# Varying a minibinder against a rhodanese-related sulfurtransferase

The surface this minibinder covered was a stretch of beta strands bearing aromatic, aliphatic and charged side chains, bordered by loops with acidic and polar residues. It belonged to a rhodanese-related sulfurtransferase from Actinomycetes. Every structure described here, and every gain, loss or tie, was computed rather than measured.

Target sequence: MTGDPFGFLQRWYAAQCDDEWEHAYGVTIDTLDNPGWRIAVDLVGTDLEGRAFDWRSLDRTEDDWIHIRSDGRLFQGACGPGNLAEMVAEFEKFATTPASTGSI

Starting binder, a helical design of 76 residues: HRRPSREEVVRAIFELVKPYMSEEEARKALRAVIIRALFEGREEEWKYAIAEGSPEDIALLARAAMADYLRRKAAQ

Predicted starting complex, target first:
């Protein structure tokens, strides 16, 4: 609500839970050997299904980077060790920005 | 016979691609190659290649990094 990406992710996930969706789909956050973090958010059966975008990169420094994409079925991201919150904020932006009325 | 460190592998890749891109660009391209493999469910191939660091692995990684770099430039 006030720029708390983990709070958003938690509320978003809770909103998807209807005694059916959460038994087949969900959210995964893992660490990477590289090092870093990854996220995968299932979009199937949600209001975000079909919302796709080409690969997007934020490469500021060798330790400060984010990659994200969506194929309309899965939102995927990967980031540096210190970029977890920012990567989750990218999901919040993705989830809350209408495709037709994004920032002009 | 000795396996190089990850940093040595990355540096060797940079030496192969540096006529075409900066070291910073090479590191970004290599990272993108690794993450593409992750998104495609193929990250084990990358772990193996980086851990072995053979001349063949380094050449393969350099070619992949070059392809990624060119792909991103074409998308601009």
């Amino acid at each position: 609500m006030t720029g708390d990406p983990f709070g958003f992710l938690q509320r978003w996930y809770a909103a998807q839970c209807d005694d059916e969706w959460e038994h087949a789909y969900g959210v995964t956050i893992d660490t990477l050997d590289n090092p870093g973090w990854r996220i995968a958010v299932d979009l199937v059966g949600t209001d975000l299904e079909g919302r796709a975008f080409d690969w997007r990169s934020l490469d500021r420094t060798e330790d400060d980077w984010i990659h994200i994409r969506s194929d309309g079925r899965l939102f995927q991201g990967a980031c540096g060790p210190g970029n977890l919150a920012e990567m989750v904020a990218e999901f919040e932006k993705f989830a809350t920005t209408p495709a037709s009325t994004g920032s002009i | 016979h000795r396996r190089p460190s990850r940093e040595e592998v990355v540096r060797a890749i940079f030496e192969l691609v540096k006529p075409y891109m900066s070291e910073e660009e090479a590191r970004k391209a290599l990272r993108a190659v690794i993450i593409r493999a992750l998104f495609e469910g193929r990250e084990e191939e990358w772990k193996y290649a980086i851990a072995e660091g053979s001349p063949e692995d380094i050449a393969l990684l350099a070619r992949a990094a070059m392809a990624d770099y060119l792909r991103r430039k074409a998308a601009q």

Each step made one or two substitutions in the best design so far, called the parent, and was judged against it.

## Step 1: A32E and I35K

In the binder's second helix, A32 grazed target W55 and H67, while I35 rested against target W55, W65, H67 and A78. Changing them to glutamate and lysine was strongly disfavored by the calculation. No reliable binding pose emerged, probably because charges fit poorly on this largely aromatic patch, although the two effects were not separated.

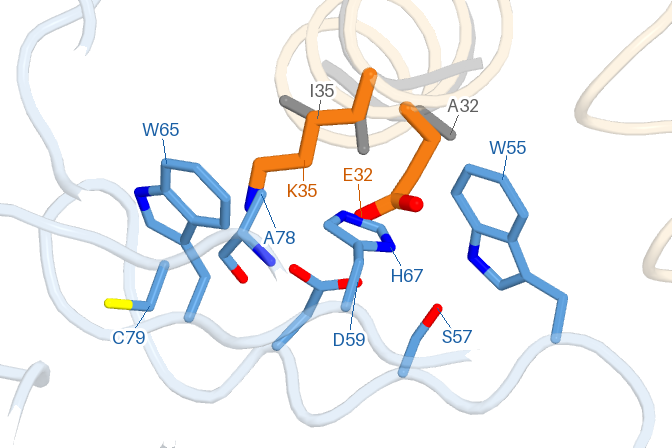
A32E and I35K laid onto the parent's pose near target W55, W65 and H67, with old side chains gray, new ones orange and target residues blue. Throughout, dashed lines are the polar contacts of just the one model drawn; the discussion ignores those that don't recur across predictions.

## Step 2: R36K

Binder R36, which lay against target W55, became lysine. The variant performed about as well as the parent in silico and was not kept. Lysine met the same ring, suggesting that either long, positive side chain could serve.

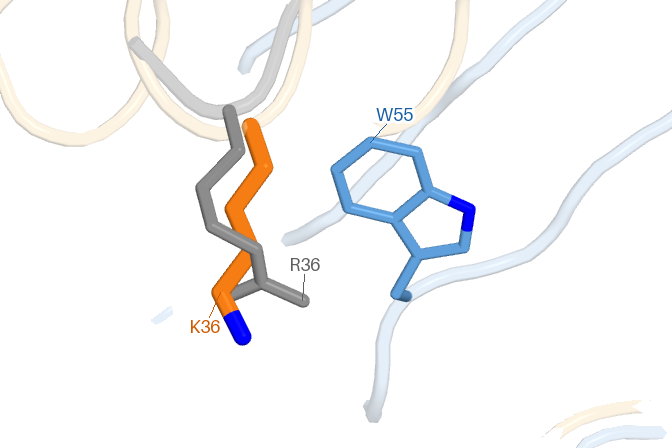
R36K beside target W55.

## Step 3: I35E

Glutamate replaced binder I35 among target W55, W65, H67 and A78. This single substitution underperformed badly in silico, and the binder could not be placed with confidence. Burying a carboxylate costs it its surrounding water, and this patch probably offered little in return.

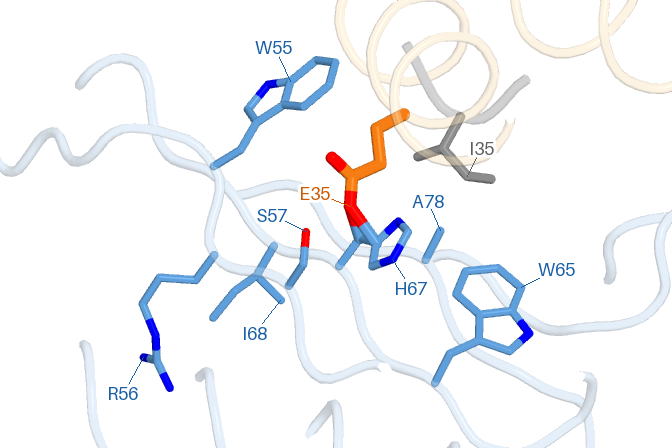
I35E among target W55, W65, H67 and A78.

## Step 4: K28Q and R31Y

Binder K28 touched target D59 and hydrogen-bonded to its backbone. Binder R31 formed a salt bridge with D59, bonded to the backbone of target E62 and leaned on target W65. The calculation heavily disfavored replacing them with glutamine and tyrosine, and gave no dependable pose. Removing positive charge beside an acidic region was a plausible cause.

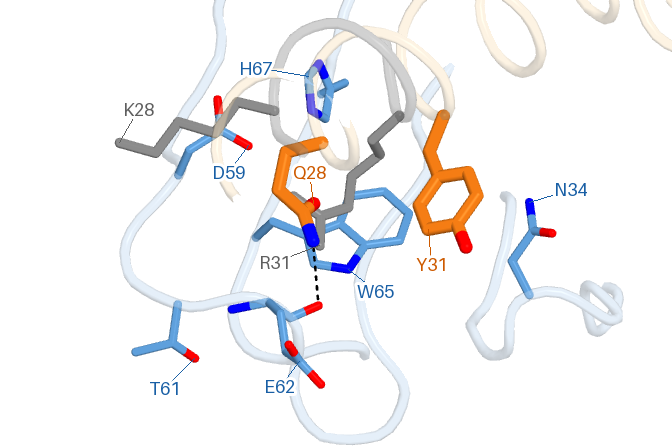
K28Q and R31Y near target D59, E62 and W65.

## Step 5: R6Y

On the binder's first helix, R6 made a salt bridge with target D33 and a hydrogen bond to target N34. Tyrosine here was neutral in the calculation, so the parent stayed. The ring only brushed N34, binder R27 stopped packing against target E62, and binder E7 came near that like-charged residue. These contacts did not explain why the design held level.

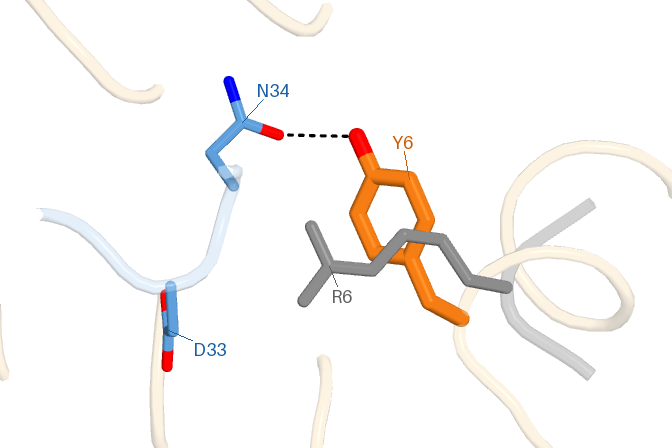
R6Y beside target D33 and N34.

## Step 6: K47R

K47, on the binder's third helix, made only glancing contact with target D33. Arginine in its place left the computed standing essentially unchanged and was not carried forward. It did form a salt bridge with D33, but competition from water may have offset the benefit.

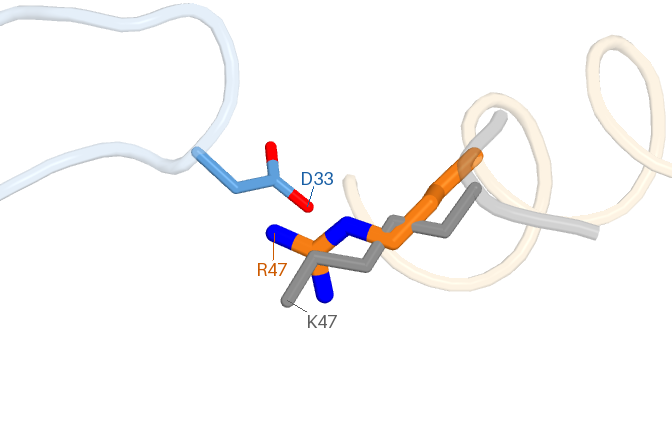
R47 and the K47 it replaced, beside target D33.

## Step 7: R6Q

Binder R6, the partner of target D33 and N34, was next changed to glutamine. The variant underperformed in silico and had no trustworthy pose. Loss of the salt bridge could not be the whole explanation, since tyrosine had given it up without penalty.

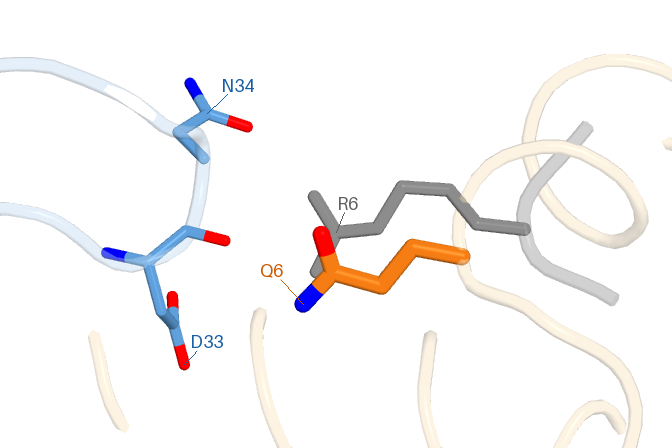
R6Q with target D33 and N34.

## Step 8: E43Y

E43, on the binder's third helix, had no consistent contact with the target. Its replacement by tyrosine was favored by the calculation, and the variant became the parent. Y43 packed against target L32 and hydrogen-bonded to target D33, while binder F39 lost touch with target A78. Tyrosine probably suited this site by offering both a nonpolar ring and a polar tip, and by removing a negative charge near D33.

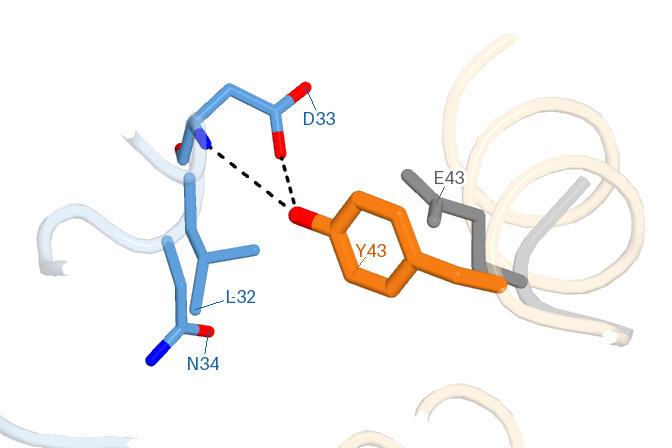
E43Y near target L32, D33 and N34.

## Step 9: F39W and A49R

Binder F39, in the second helix, lay across target W55, H67, R69, Q76 and G77, with backbone hydrogen bonds to R69 and Q76. It became tryptophan, while binder A49, which had no steady partner, became arginine. The pair outperformed the parent in silico, and both were kept.

W39 covered the same residues and reached target I68, though without those hydrogen bonds, and R49 stayed off the interface. Binder A32 settled against target W55, and target D33 gained a backbone bond from binder R6 while losing a bond from binder Y43. The larger ring was the likelier contributor, but it was not tested alone.

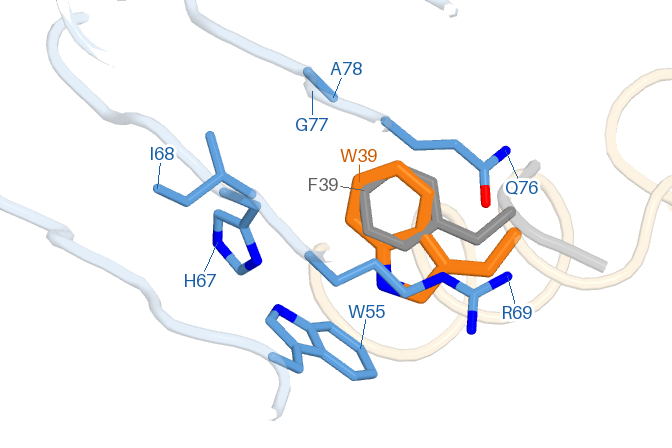
F39W among target W55, H67, I68, R69 and Q76.

## Step 10: L38V and Y43N

Binder L38 sat against target L32 and R38, and binder Y43 touched L32 and bonded to the backbone of target D33. Shrinking them to valine and asparagine was disfavored by the calculation. V38 retained both neighbors, whereas N43 had no lasting contact, which pointed tentatively to the missing ring. A regained backbone bond between binder W39 and target Q76 did not make up the difference.

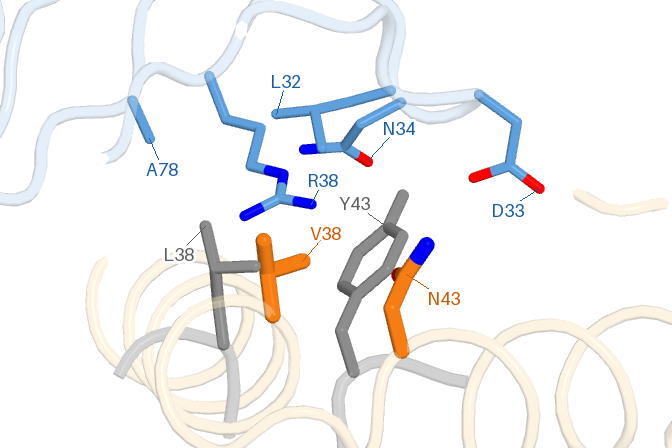
L38V and Y43N near target L32, D33 and R38.

## Step 11: I34V and K47Y

Valine replaced binder I34, which skimmed target N34, and tyrosine replaced binder K47, which by now rested on target D33. The result was a computational tie, and neither was retained. V34 made no steady contact, while Y47 lay against D33 and N34 and bonded to the D33 backbone. Binder Y43 gained hydrogen bonds to this loop as binder R6 lost its links to D33, so gains and losses may have canceled.

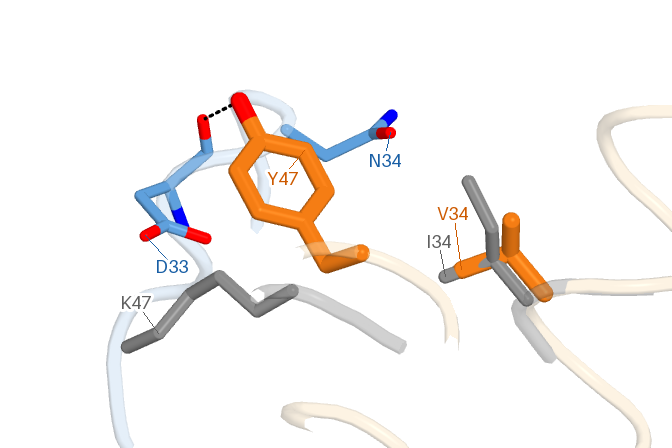
I34V and K47Y beside target D33 and N34.

## Step 12: R36I

Binder R36, still against target W55, was changed to isoleucine. The design underperformed by a wide margin in silico. I36 also touched W55, while binder R6 shifted from target D33 toward target N34 and E62. Given that lysine was tolerated, length or positive charge may have mattered here, though the local contact did not account for so large a drop.

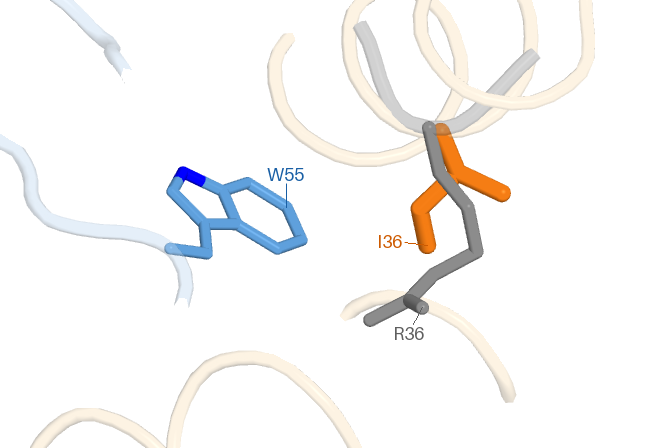
R36I beside target W55.

## Step 13: I34S and I35V

Adjacent binder isoleucines were made smaller: I34, at the fringe of target N34, became serine, and I35, against target W55, W65 and H67, became valine. The calculation strongly favored the combination, which became the parent. S34 hydrogen-bonded to N34, and V35 kept W55 and H67 while releasing W65. A polar partner for the loop and a more compact nonpolar group may have seated the helix better, but neither substitution could be credited separately.

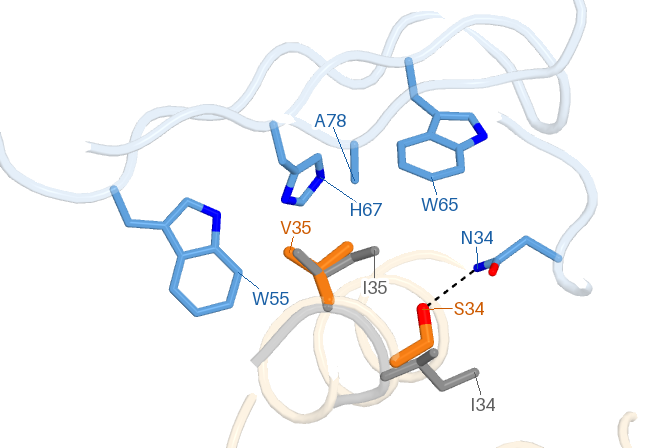
I34S and I35V near target N34, W55, W65 and H67.

## Step 14: R31E and R72Q

Binder R31 now bridged to both target D59 and E62 and lay on target W65, whereas R72, in the binder's fourth helix, had no regular contact. Converting them to glutamate and glutamine was sharply disfavored by the calculation, leaving the pose uncertain. Repulsion between E31 and the target's acids was the most likely reason.

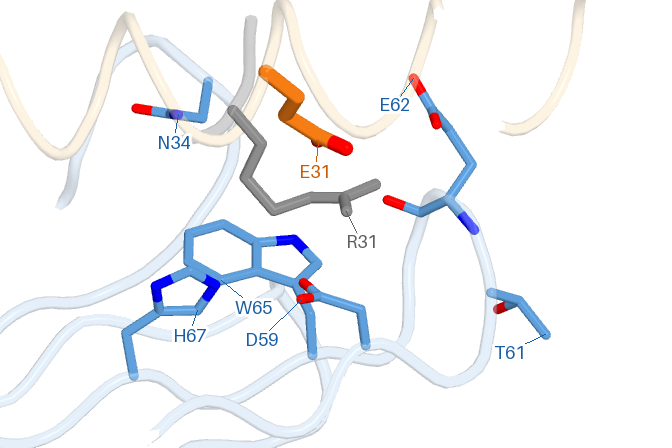
R31E laid onto the parent's pose near target D59, E62 and W65.

## Step 15: K28W

Tryptophan took the place of binder K28, which rested against target D59. The effect in silico was negligible, and lysine stayed. W28 also packed against D59, while binder R31 gained a bond to the backbone of target T61 and binder R72 paired with D59. Position 28 apparently did not require a charge.

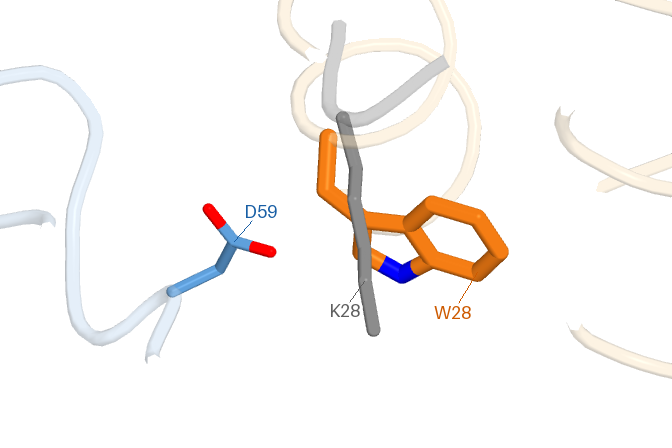
K28W beside target D59.

## Step 16: W39F and W46F

Binder W39, spread across the target's strands, and binder W46, against target N34, both became phenylalanine. This variant underperformed the parent in silico. F39 recovered its backbone hydrogen bonds but lost target I68, and F46 had no stable contact. Among other shifts, binder A32 left target W55 and binder V35 reached target A78. The smaller rings probably covered the surface less well, at either position or both.

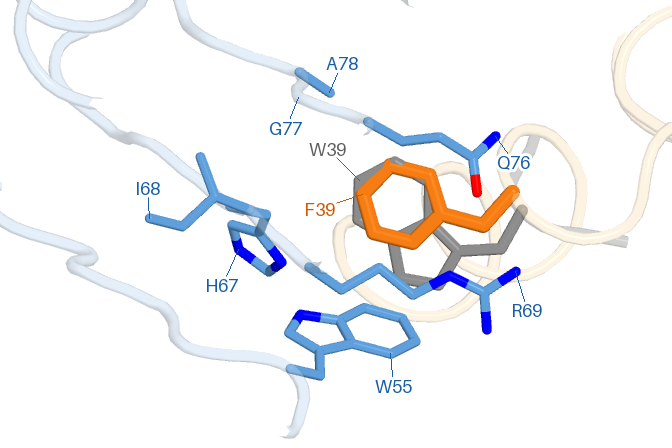
W39F among target W55, H67, I68, R69 and Q76.

## Step 17: R27H and W39I

Histidine replaced binder R27, the salt-bridge partner of target E62, and isoleucine replaced binder W39 on the patch around target H67 and R69. The pair was strongly disfavored by the calculation, with no convincing pose. Histidine is mostly uncharged and isoleucine lacks a broad, flat face, so either could have been responsible.

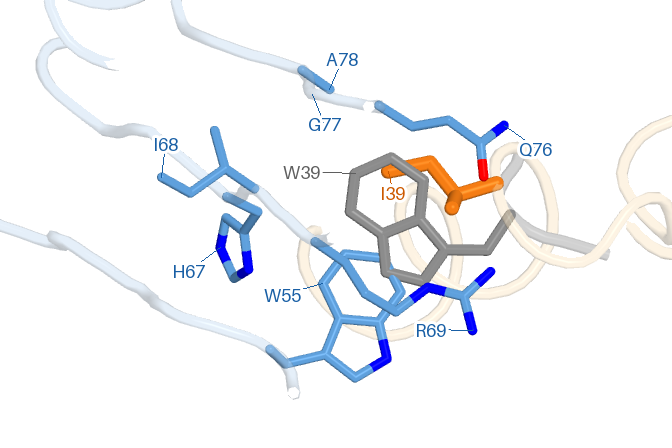
W39I near target W55, H67, R69 and Q76.

## Step 18: R31V and S34Q

Binder R31, engaged with target D59, E62 and W65, became valine, and binder S34, hydrogen-bonded to target N34, became glutamine. In silico, the variant underperformed severely. V31 kept only the packing against W65, Q34 touched N34 without the bond, and binder L38, W39 and Y43 each lost some contact. Packing alone seemed a poor replacement for the polar interactions.

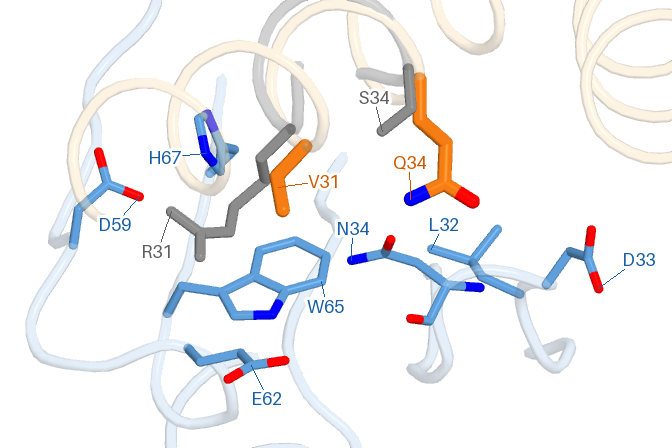
R31V and S34Q near target N34, D59, E62 and W65.

## Step 19: R6H and W39L

Binder R6, paired with target D33, was changed to histidine, and binder W39, over target W55, H67 and their neighbors, to leucine. The calculation disfavored this by a large margin and could not settle on a pose. As in step 17, losing the aromatic ring at 39 was a plausible cause, though position 6 may have contributed.

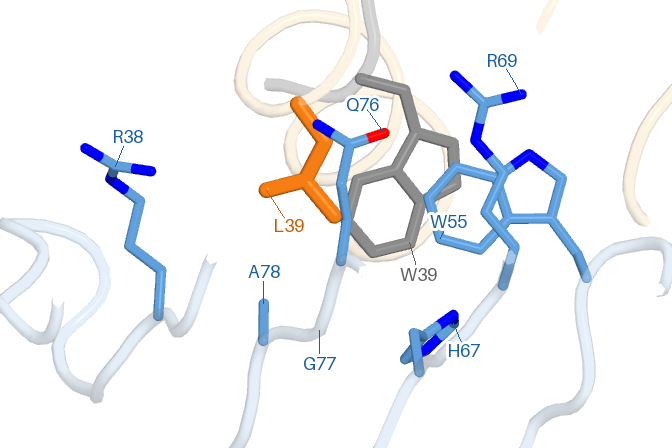
W39L near target W55, H67, R69 and Q76.

## The resulting design

The best design was the one from step 13, carrying I34S, I35V, F39W, E43Y and A49R. It far outperformed the start in silico, and its interface was predicted with confidence.

Final sequence: HRRPSREEVVRAIFELVKPYMSEEEARKALRAVSVRALWEGRYEEWKYRIAEGSPEDIALLARAAMADYLRRKAAQ

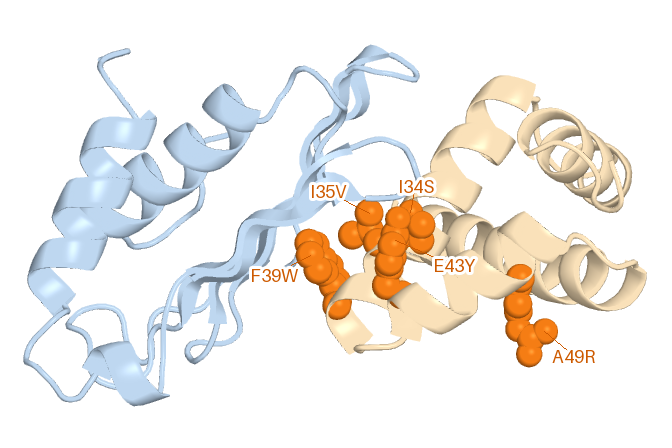
The whole final complex, with the target pale blue, the binder pale orange and side chains that differ from the start as orange spheres.

## What this target wants from a binder

The predictions favored a helix laying nonpolar side chains across the target's strands. At binder position 39 that meant a broad aromatic ring, with tryptophan in the best design. At 35 it meant a compact hydrophobic residue against target W55 and H67, with valine doing best when paired with a serine at 34 that bonded to target N34. Binder L38 extended the packing to target L32 and R38.

Around that center, the calculation favored arginine at binder position 31, facing target D59 and E62, a long positive residue at 36 against target W55, and tyrosine at 43 beside target L32 and D33. Binder R27 and W46 also made contacts, but were changed only alongside W39. Positions 28 and 47 tolerated the alternatives tried, apart from K28Q paired with R31Y, while position 6 gave mixed results.

The predictions argued against a charge at binder position 35 and isoleucine at 36. Every variant that removed R31 or the aromatic ring at 39 also fell far behind, although each carried a second substitution. Extra polar contacts from position 47 were not enough to improve predicted binding.